User: The target is a putative pterin-4-alpha-carbinolamine dehydratase.

Target sequence: MTERLSDTARKTVLGPLLDNGWELLGDRDAMRKTFKFKDFTEAFGWMTRAAMFAEKWDHHPEWSNTYNTVVVTLTTHDVDGLSALDAKLARKMDGL

Starting nanobody (VHH): QLQLVESGGGLVQAGGSLRLSCTASGRTAAMGWFRQGPGKEREFVALIDRDGSDTYYADSVKGRFTISRDNAKNTLYLQMNSLKSEDTAVYYCAAGDVLSLNPKRWDYWGKGTRVTVSS

This is the structural model for those sequences.
Amino acid sequence: MTERLSDTARKTVLGPLLDNGWELLGDRDAMRKTFKFKDFTEAFGWMTRAAMFAEKWDHHPEWSNTYNTVVVTLTTHDVDGLSALDAKLARKMDGL
Amino acid sequence: QLQLVESGGGLVQAGGSLRLSCTASGRTAAMGWFRQGPGKEREFVALIDRDGSDTYYADSVKGRFTISRDNAKNTLYLQMNSLKSEDTAVYYCAAGDVLSLNPKRWDYWGKGTRVTVSS
Repeated sequence: MTERLSDTARKTVLGPLLDNGWELLGDRDAMRKTFKFKDFTEAFGWMTRAAMFAEKWDHHPEWSNTYNTVVVTLTTHDVDGLSALDAKLARKMDGL
Repeated sequence: QLQLVESGGGLVQAGGSLRLSCTASGRTAAMGWFRQGPGKEREFVALIDRDGSDTYYADSVKGRFTISRDNAKNTLYLQMNSLKSEDTAVYYCAAGDVLSLNPKRWDYWGKGTRVTVSS
């Protein structure tokens, strides 16, 4: 069962993600990061690898790609906010 | 145009304490304290969300500094304890739409207040 991150969990989970360049949105309980690559092929290849994990975990990002740039927004609509699945996918994306 | 005015800076001995304040001219969402030492880039110190429930600290200040805000007074605070010489910097108040460690992601800045920590 997916739940919103508790206040306690947010302190331990979101801090490291902020350190890696994620930002918390002000108008919704969501986080966003811009990834930049050498060119379109590198960006699309990265998105394909990330999509494999998103599909495996049944947890999909809101994202867009323009040439070498991918903007990723993560949130869990079922709970109207950030969940552990968002953090899990964010950590995987930072490592790809 | 939102305006931010810092106060509370000054000269303090190492091991001492200082409390910074930042008064905003209107309501704000995310707020934060940043600092810039001589010849260095502006770096994040502490961040706080709109209602004060999410706070984040740079590793160098954890356990020593406390960020808080009073939304009724549109005022942000930074309680600085156990000050060290490396805390010497100009401290800037920032406000913006996102909570981010990157100074470039913040829309509004104060002019800063100088903190000097002597040995």

Model: All structures and outcomes here come from computation, with nothing measured experimentally.

User: Numbering each chain sequentially, what happens on changing binder serine 100 to lysine?

Model: Ser100 rests against target Glu23 and hydrogen-bonds to it. The mutation scores far below the starting design, which remains our reference, the best design so far. No reliable binding pose emerges; lysine may be too long here, despite its complementary charge.

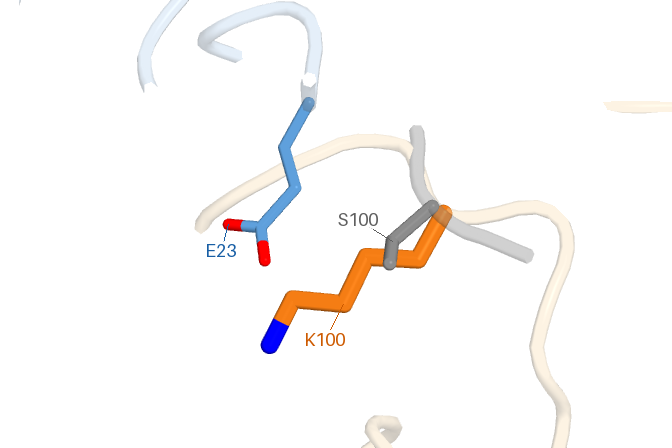
Serine 100 to lysine beside target Glu23, with the old side chain gray, the new one orange and the target blue. In every panel, a dashed line is a polar contact in that particular model; some don't hold up in repeat predictions, and the text doesn't count them.

User: What about binder leucine 101 to lysine?

Model: Leu101 lies against target Leu18 and Asp19. Replacing it brings a large predicted loss. The new contacts are uncertain, but a charged side chain probably suits Leu18 poorly, even with an acid nearby.

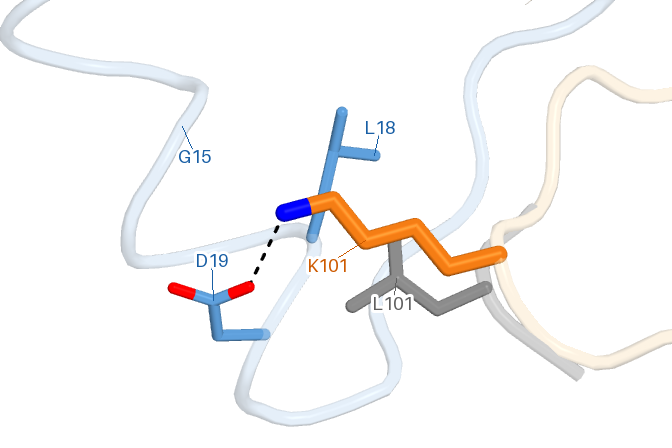
Leucine 101 to lysine, with target Gly15, Leu18 and Asp19.

User: And binder aspartate 54 to leucine together with leucine 101 to arginine?

Model: Asp54 forms a salt bridge with target Arg10, while Leu101 touches target Leu18 and Asp19. The pair scores far below the reference, with no dependable pose. Removing the bridge or putting charge beside Leu18 could each be responsible.

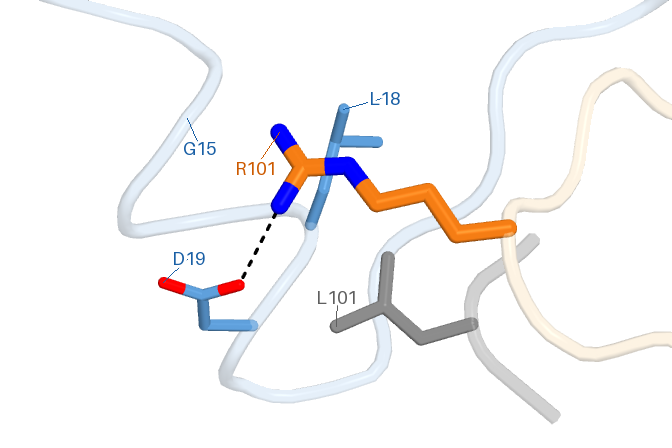
Leucine 101 to arginine, with target Gly15, Leu18 and Asp19.

User: How does binder leucine 99 to tyrosine fare?

Model: Leu99 sits against target Leu24, and their backbones share a hydrogen bond. This round gives a predicted loss. The binder cannot be placed with confidence; perhaps the ring is too bulky where the backbones meet.

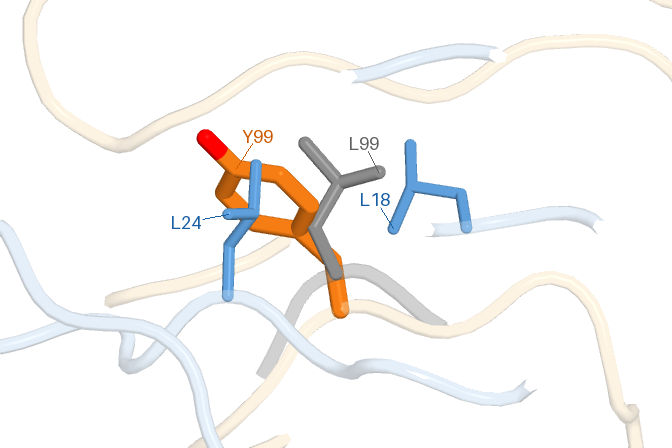
Leucine 99 to tyrosine, with target Leu18 and Leu24.

User: What does binder arginine 50 to leucine do?

Model: Arg50 only grazes target Gly26. The variant scores about level with the reference and is not kept. Leu50 makes no lasting contact, suggesting arginine is dispensable. Elsewhere, binder Ala29 gains contact with target Gly26, while binder Val98 and Ser100 lose some packing.

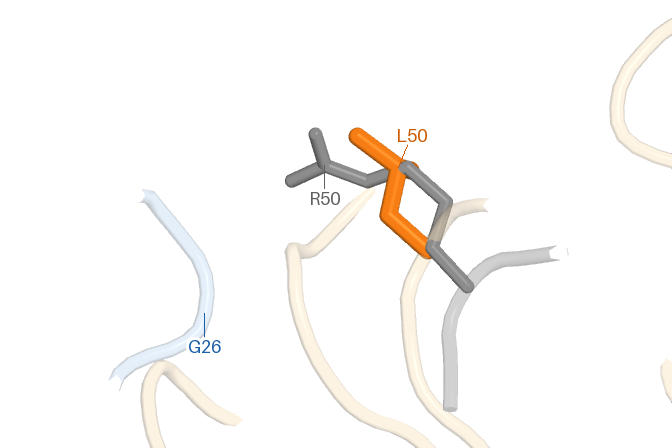
Arginine 50 to leucine, with target Gly26.

User: And binder arginine 50 to lysine plus aspartate 51 to serine?

Model: Arg50 brushes target Gly26, and Asp51 has no consistent target contact. Together the mutations give a predicted gain, and both enter the reference. Lys50 still just brushes Gly26, Ser51 finds no steady partner, and binder Ser100 loses its packing against target Glu23. These contacts do not explain the gain, and neither mutation can be credited alone.

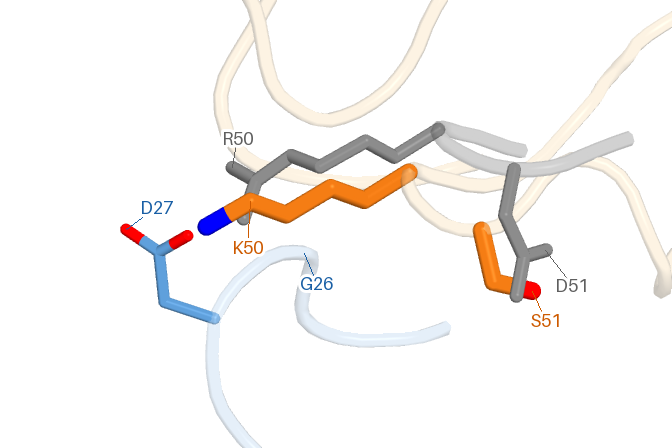
Arginine 50 to lysine and aspartate 51 to serine, with target Gly26 and Asp27.

User: From there, what about binder lysine 50 to glutamate?

Model: Lys50 has only that glancing contact with target Gly26. The charge reversal scores below the reference. Glu50 skims target Gly26 and Asp27, and binder Ser100 regains its packing against target Glu23. Repulsion from Asp27 is plausible, which would also fit the tolerance for neutral leucine.

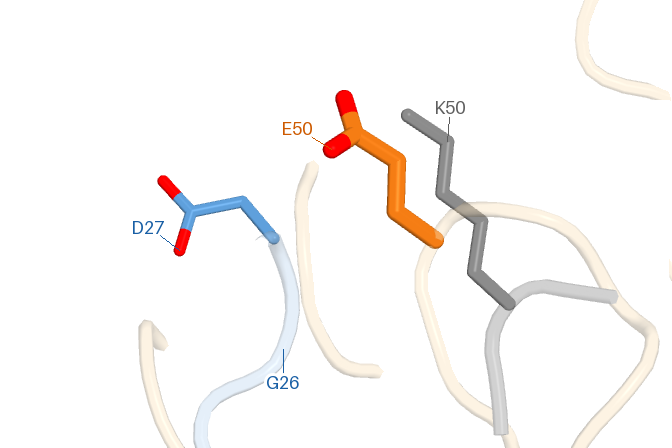
Lysine 50 to glutamate, with target Gly26 and Asp27.

User: What follows from binder leucine 99 to threonine?

Model: Leu99 meets target Leu24 through both packing and a backbone hydrogen bond. The predicted loss is large, and the pose is unresolved. Threonine is probably too small and polar to cover this hydrophobic spot.

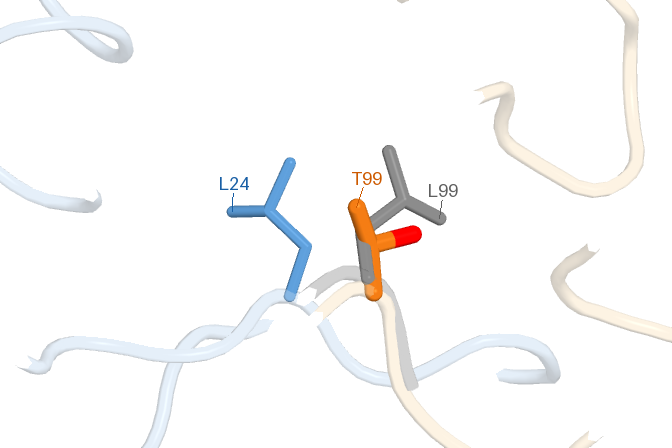
Leucine 99 to threonine, with target Leu24.

User: How about binder alanine 29 to tyrosine with aspartate 97 to isoleucine?

Model: Ala29 has no stable target contact, while the backbone of Asp97 hydrogen-bonds to that of target Gly26. This variant falls far below the reference. Its contacts cannot be trusted. Isoleucine might distort the loop, or tyrosine might crowd the target, but the round cannot separate them.

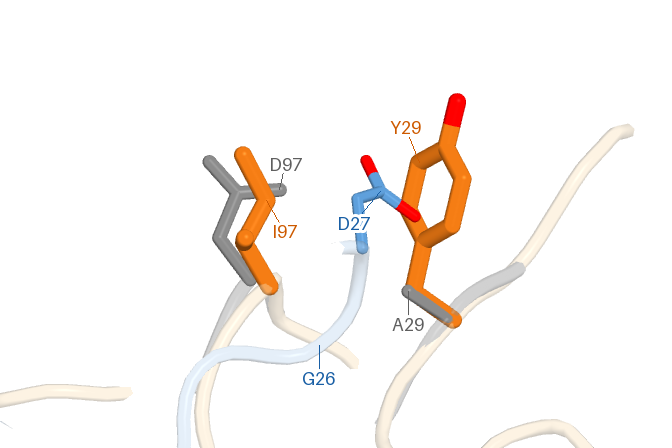
Aspartate 97 to isoleucine and alanine 29 to tyrosine, overlaid on the reference pose, with target Gly26 and Asp27.

User: And binder arginine 105 to tyrosine?

Model: Arg105 makes a salt bridge with target Glu23, although it also lies near the positive target Arg32. The result is a large predicted loss, without a credible pose. The bridge likely matters more than any relief from repulsion.

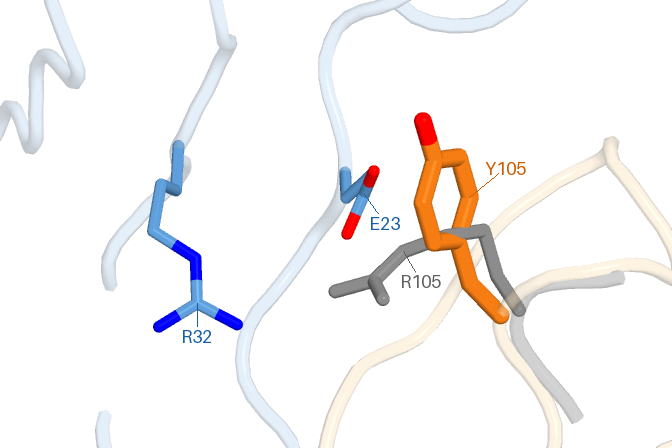
Arginine 105 to tyrosine, with target Glu23 and Arg32.

User: What happens with binder leucine 99 to phenylalanine?

Model: Leu99 leans on target Leu24 and bonds to its backbone. Phenylalanine scores far below the reference. Yet it keeps both interactions and also reaches target Leu18, so the contacts alone do not explain the loss. Accommodating the ring may strain the fit.

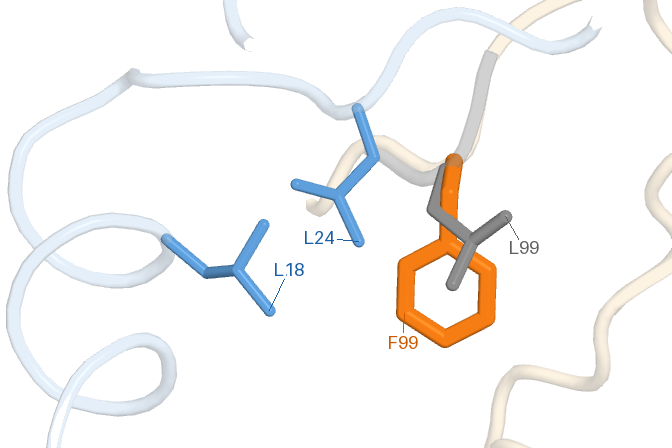
Leucine 99 to phenylalanine, with target Leu18 and Leu24.

User: What about binder leucine 101 to valine?

Model: In the current reference, Leu101 touches target Leu18. Valine yields a predicted gain and is carried forward. It keeps the same partner, so the reason is not obvious. Unlike lysine or arginine it preserves a nonpolar surface, and its shorter side chain may settle more easily.

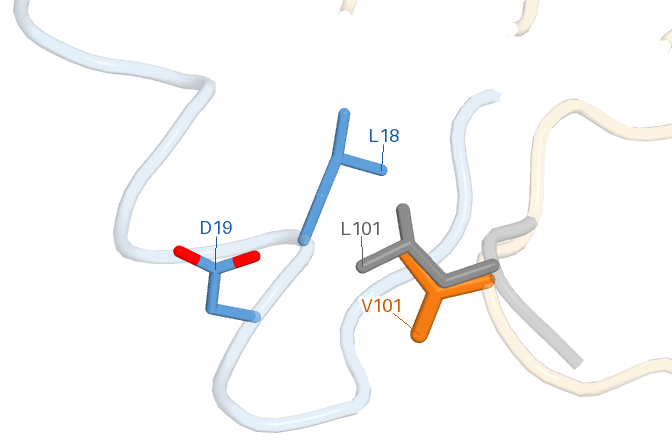
Leucine 101 to valine, with target Leu18 and Asp19.

User: And binder aspartate 54 to serine alongside leucine 99 to phenylalanine?

Model: Asp54 pairs with target Arg10, and Leu99 with target Leu24. The combination brings a large predicted loss, leaving the binder's placement uncertain. Serine cannot form the salt bridge, but phenylalanine already scores poorly alone, so the cost of changing Asp54 is unknown.

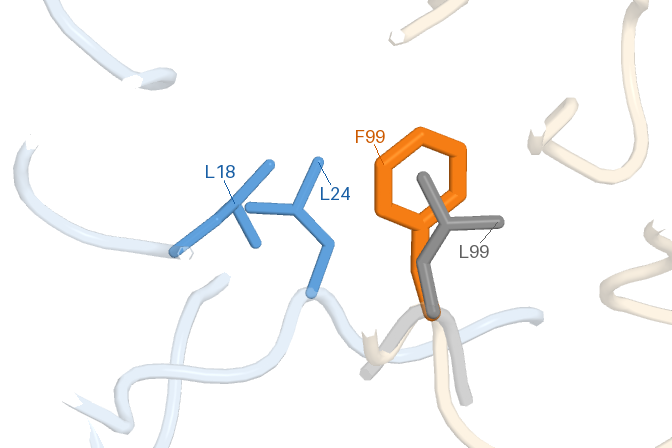
Leucine 99 to phenylalanine, with target Leu18 and Leu24.

User: How does binder leucine 99 to isoleucine compare?

Model: Leu99 still has its packing and backbone bond with target Leu24. Isoleucine scores above the reference, and this variant takes its place. Ile99 keeps both interactions and adds target Leu18, while binder Asp54 now also nestles against target Arg10. Isoleucine's branching probably lets it span both leucines without a ring's bulk or threonine's polarity.

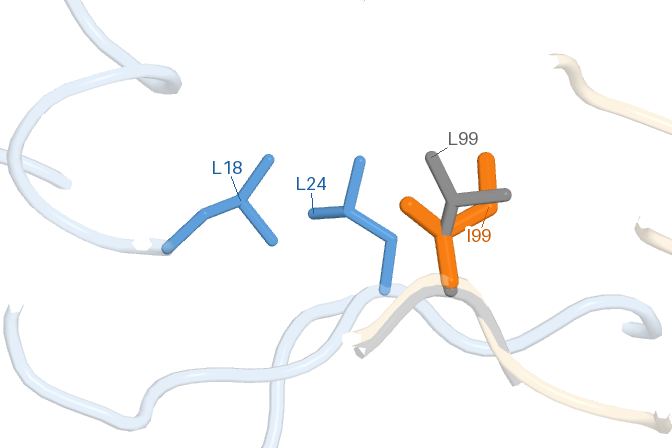
Leucine 99 to isoleucine, with target Leu18 and Leu24.

User: What does binder tyrosine 56 to leucine do?

Model: Tyr56 lies across target Leu14, Leu18 and Leu24. A large predicted loss follows, and no clear pose is found. Leucine is hydrophobic too, but it probably lacks the breadth to cover this patch.

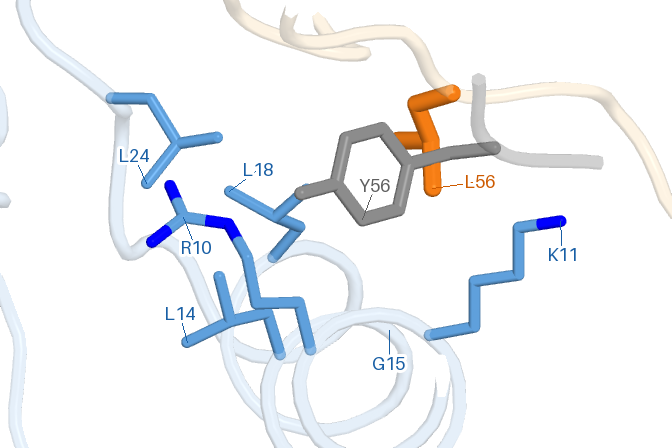
Tyrosine 56 to leucine, with target Arg10, Lys11, Leu14, Gly15, Leu18 and Leu24.

User: And binder isoleucine 99 to tyrosine?

Model: Ile99 contacts target Leu18 and Leu24, bonding to the latter's backbone. Tyrosine lands far below the reference. Tyr99 retains those contacts, but binder Tyr56 loses its packing against target Leu14 and Leu24, instead hydrogen-bonding to target Asp19 and the Gly15 backbone. The new ring seems to push Tyr56 off part of the hydrophobic patch.

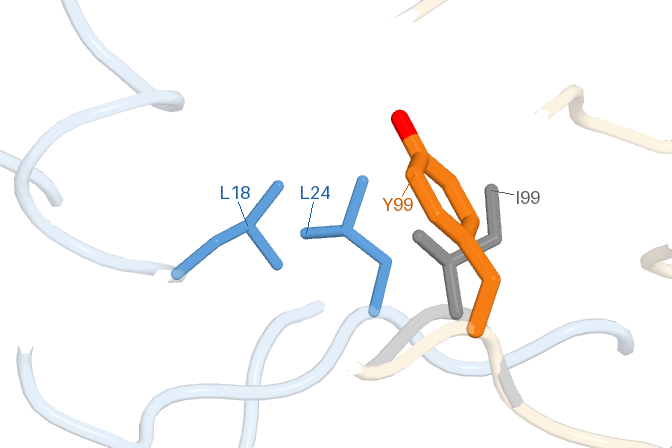
Isoleucine 99 to tyrosine, with target Leu18 and Leu24.

User: Which design comes out best overall?

Model: It combines arginine 50 to lysine, aspartate 51 to serine, leucine 99 to isoleucine and leucine 101 to valine. It scores far above the starting nanobody, and its interface is predicted with confidence.

Final sequence: QLQLVESGGGLVQAGGSLRLSCTASGRTAAMGWFRQGPGKEREFVALIDKSGSDTYYADSVKGRFTISRDNAKNTLYLQMNSLKSEDTAVYYCAAGDVISVNPKRWDYWGKGTRVTVSS

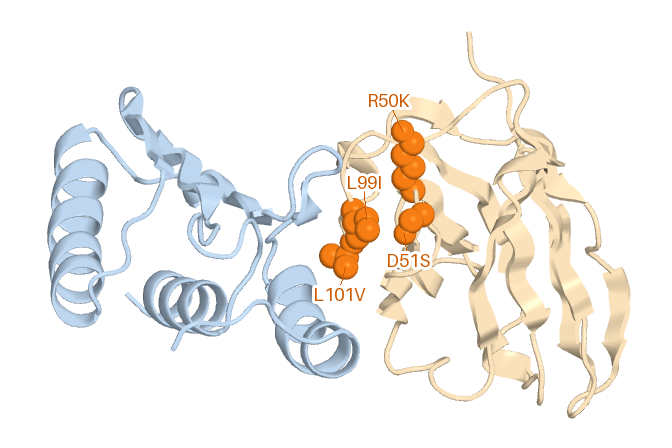
The whole final complex, with the target pale blue, the binder pale orange and side chains that differ from the start as orange spheres.

User: What does this target want from a binder?

Model: The predictions favor closely fitted hydrophobic cover for the target's helical Leu14 and Leu18 and its strand residue Leu24. On the binder, that means a broad aromatic side chain at 56, isoleucine at 99 and a compact nonpolar residue such as valine at 101. Binder Val98 adds packing against target Glu23 and Leu25, while the backbones of binder Asp97 and Ile99 hydrogen-bond to target Gly26 and Leu24, respectively.

Around this core, the favored design keeps salt bridges from binder Arg105 to target Glu23 and from binder Asp54 to target Arg10, though Asp54 is never changed alone. Binder Thr55 also hydrogen-bonds to target Lys11. Binder Lys50 and Ser51 are favored as a pair, and small, polar serine is preferred to lysine at 100.

The predictions argue against rings or threonine at binder position 99, long positive side chains at 101, glutamate at 50, and giving up the ring at 56 or the arginine at 105. Extra contacts alone do not ensure a predicted gain: each side chain apparently must also leave its neighbors room to fit.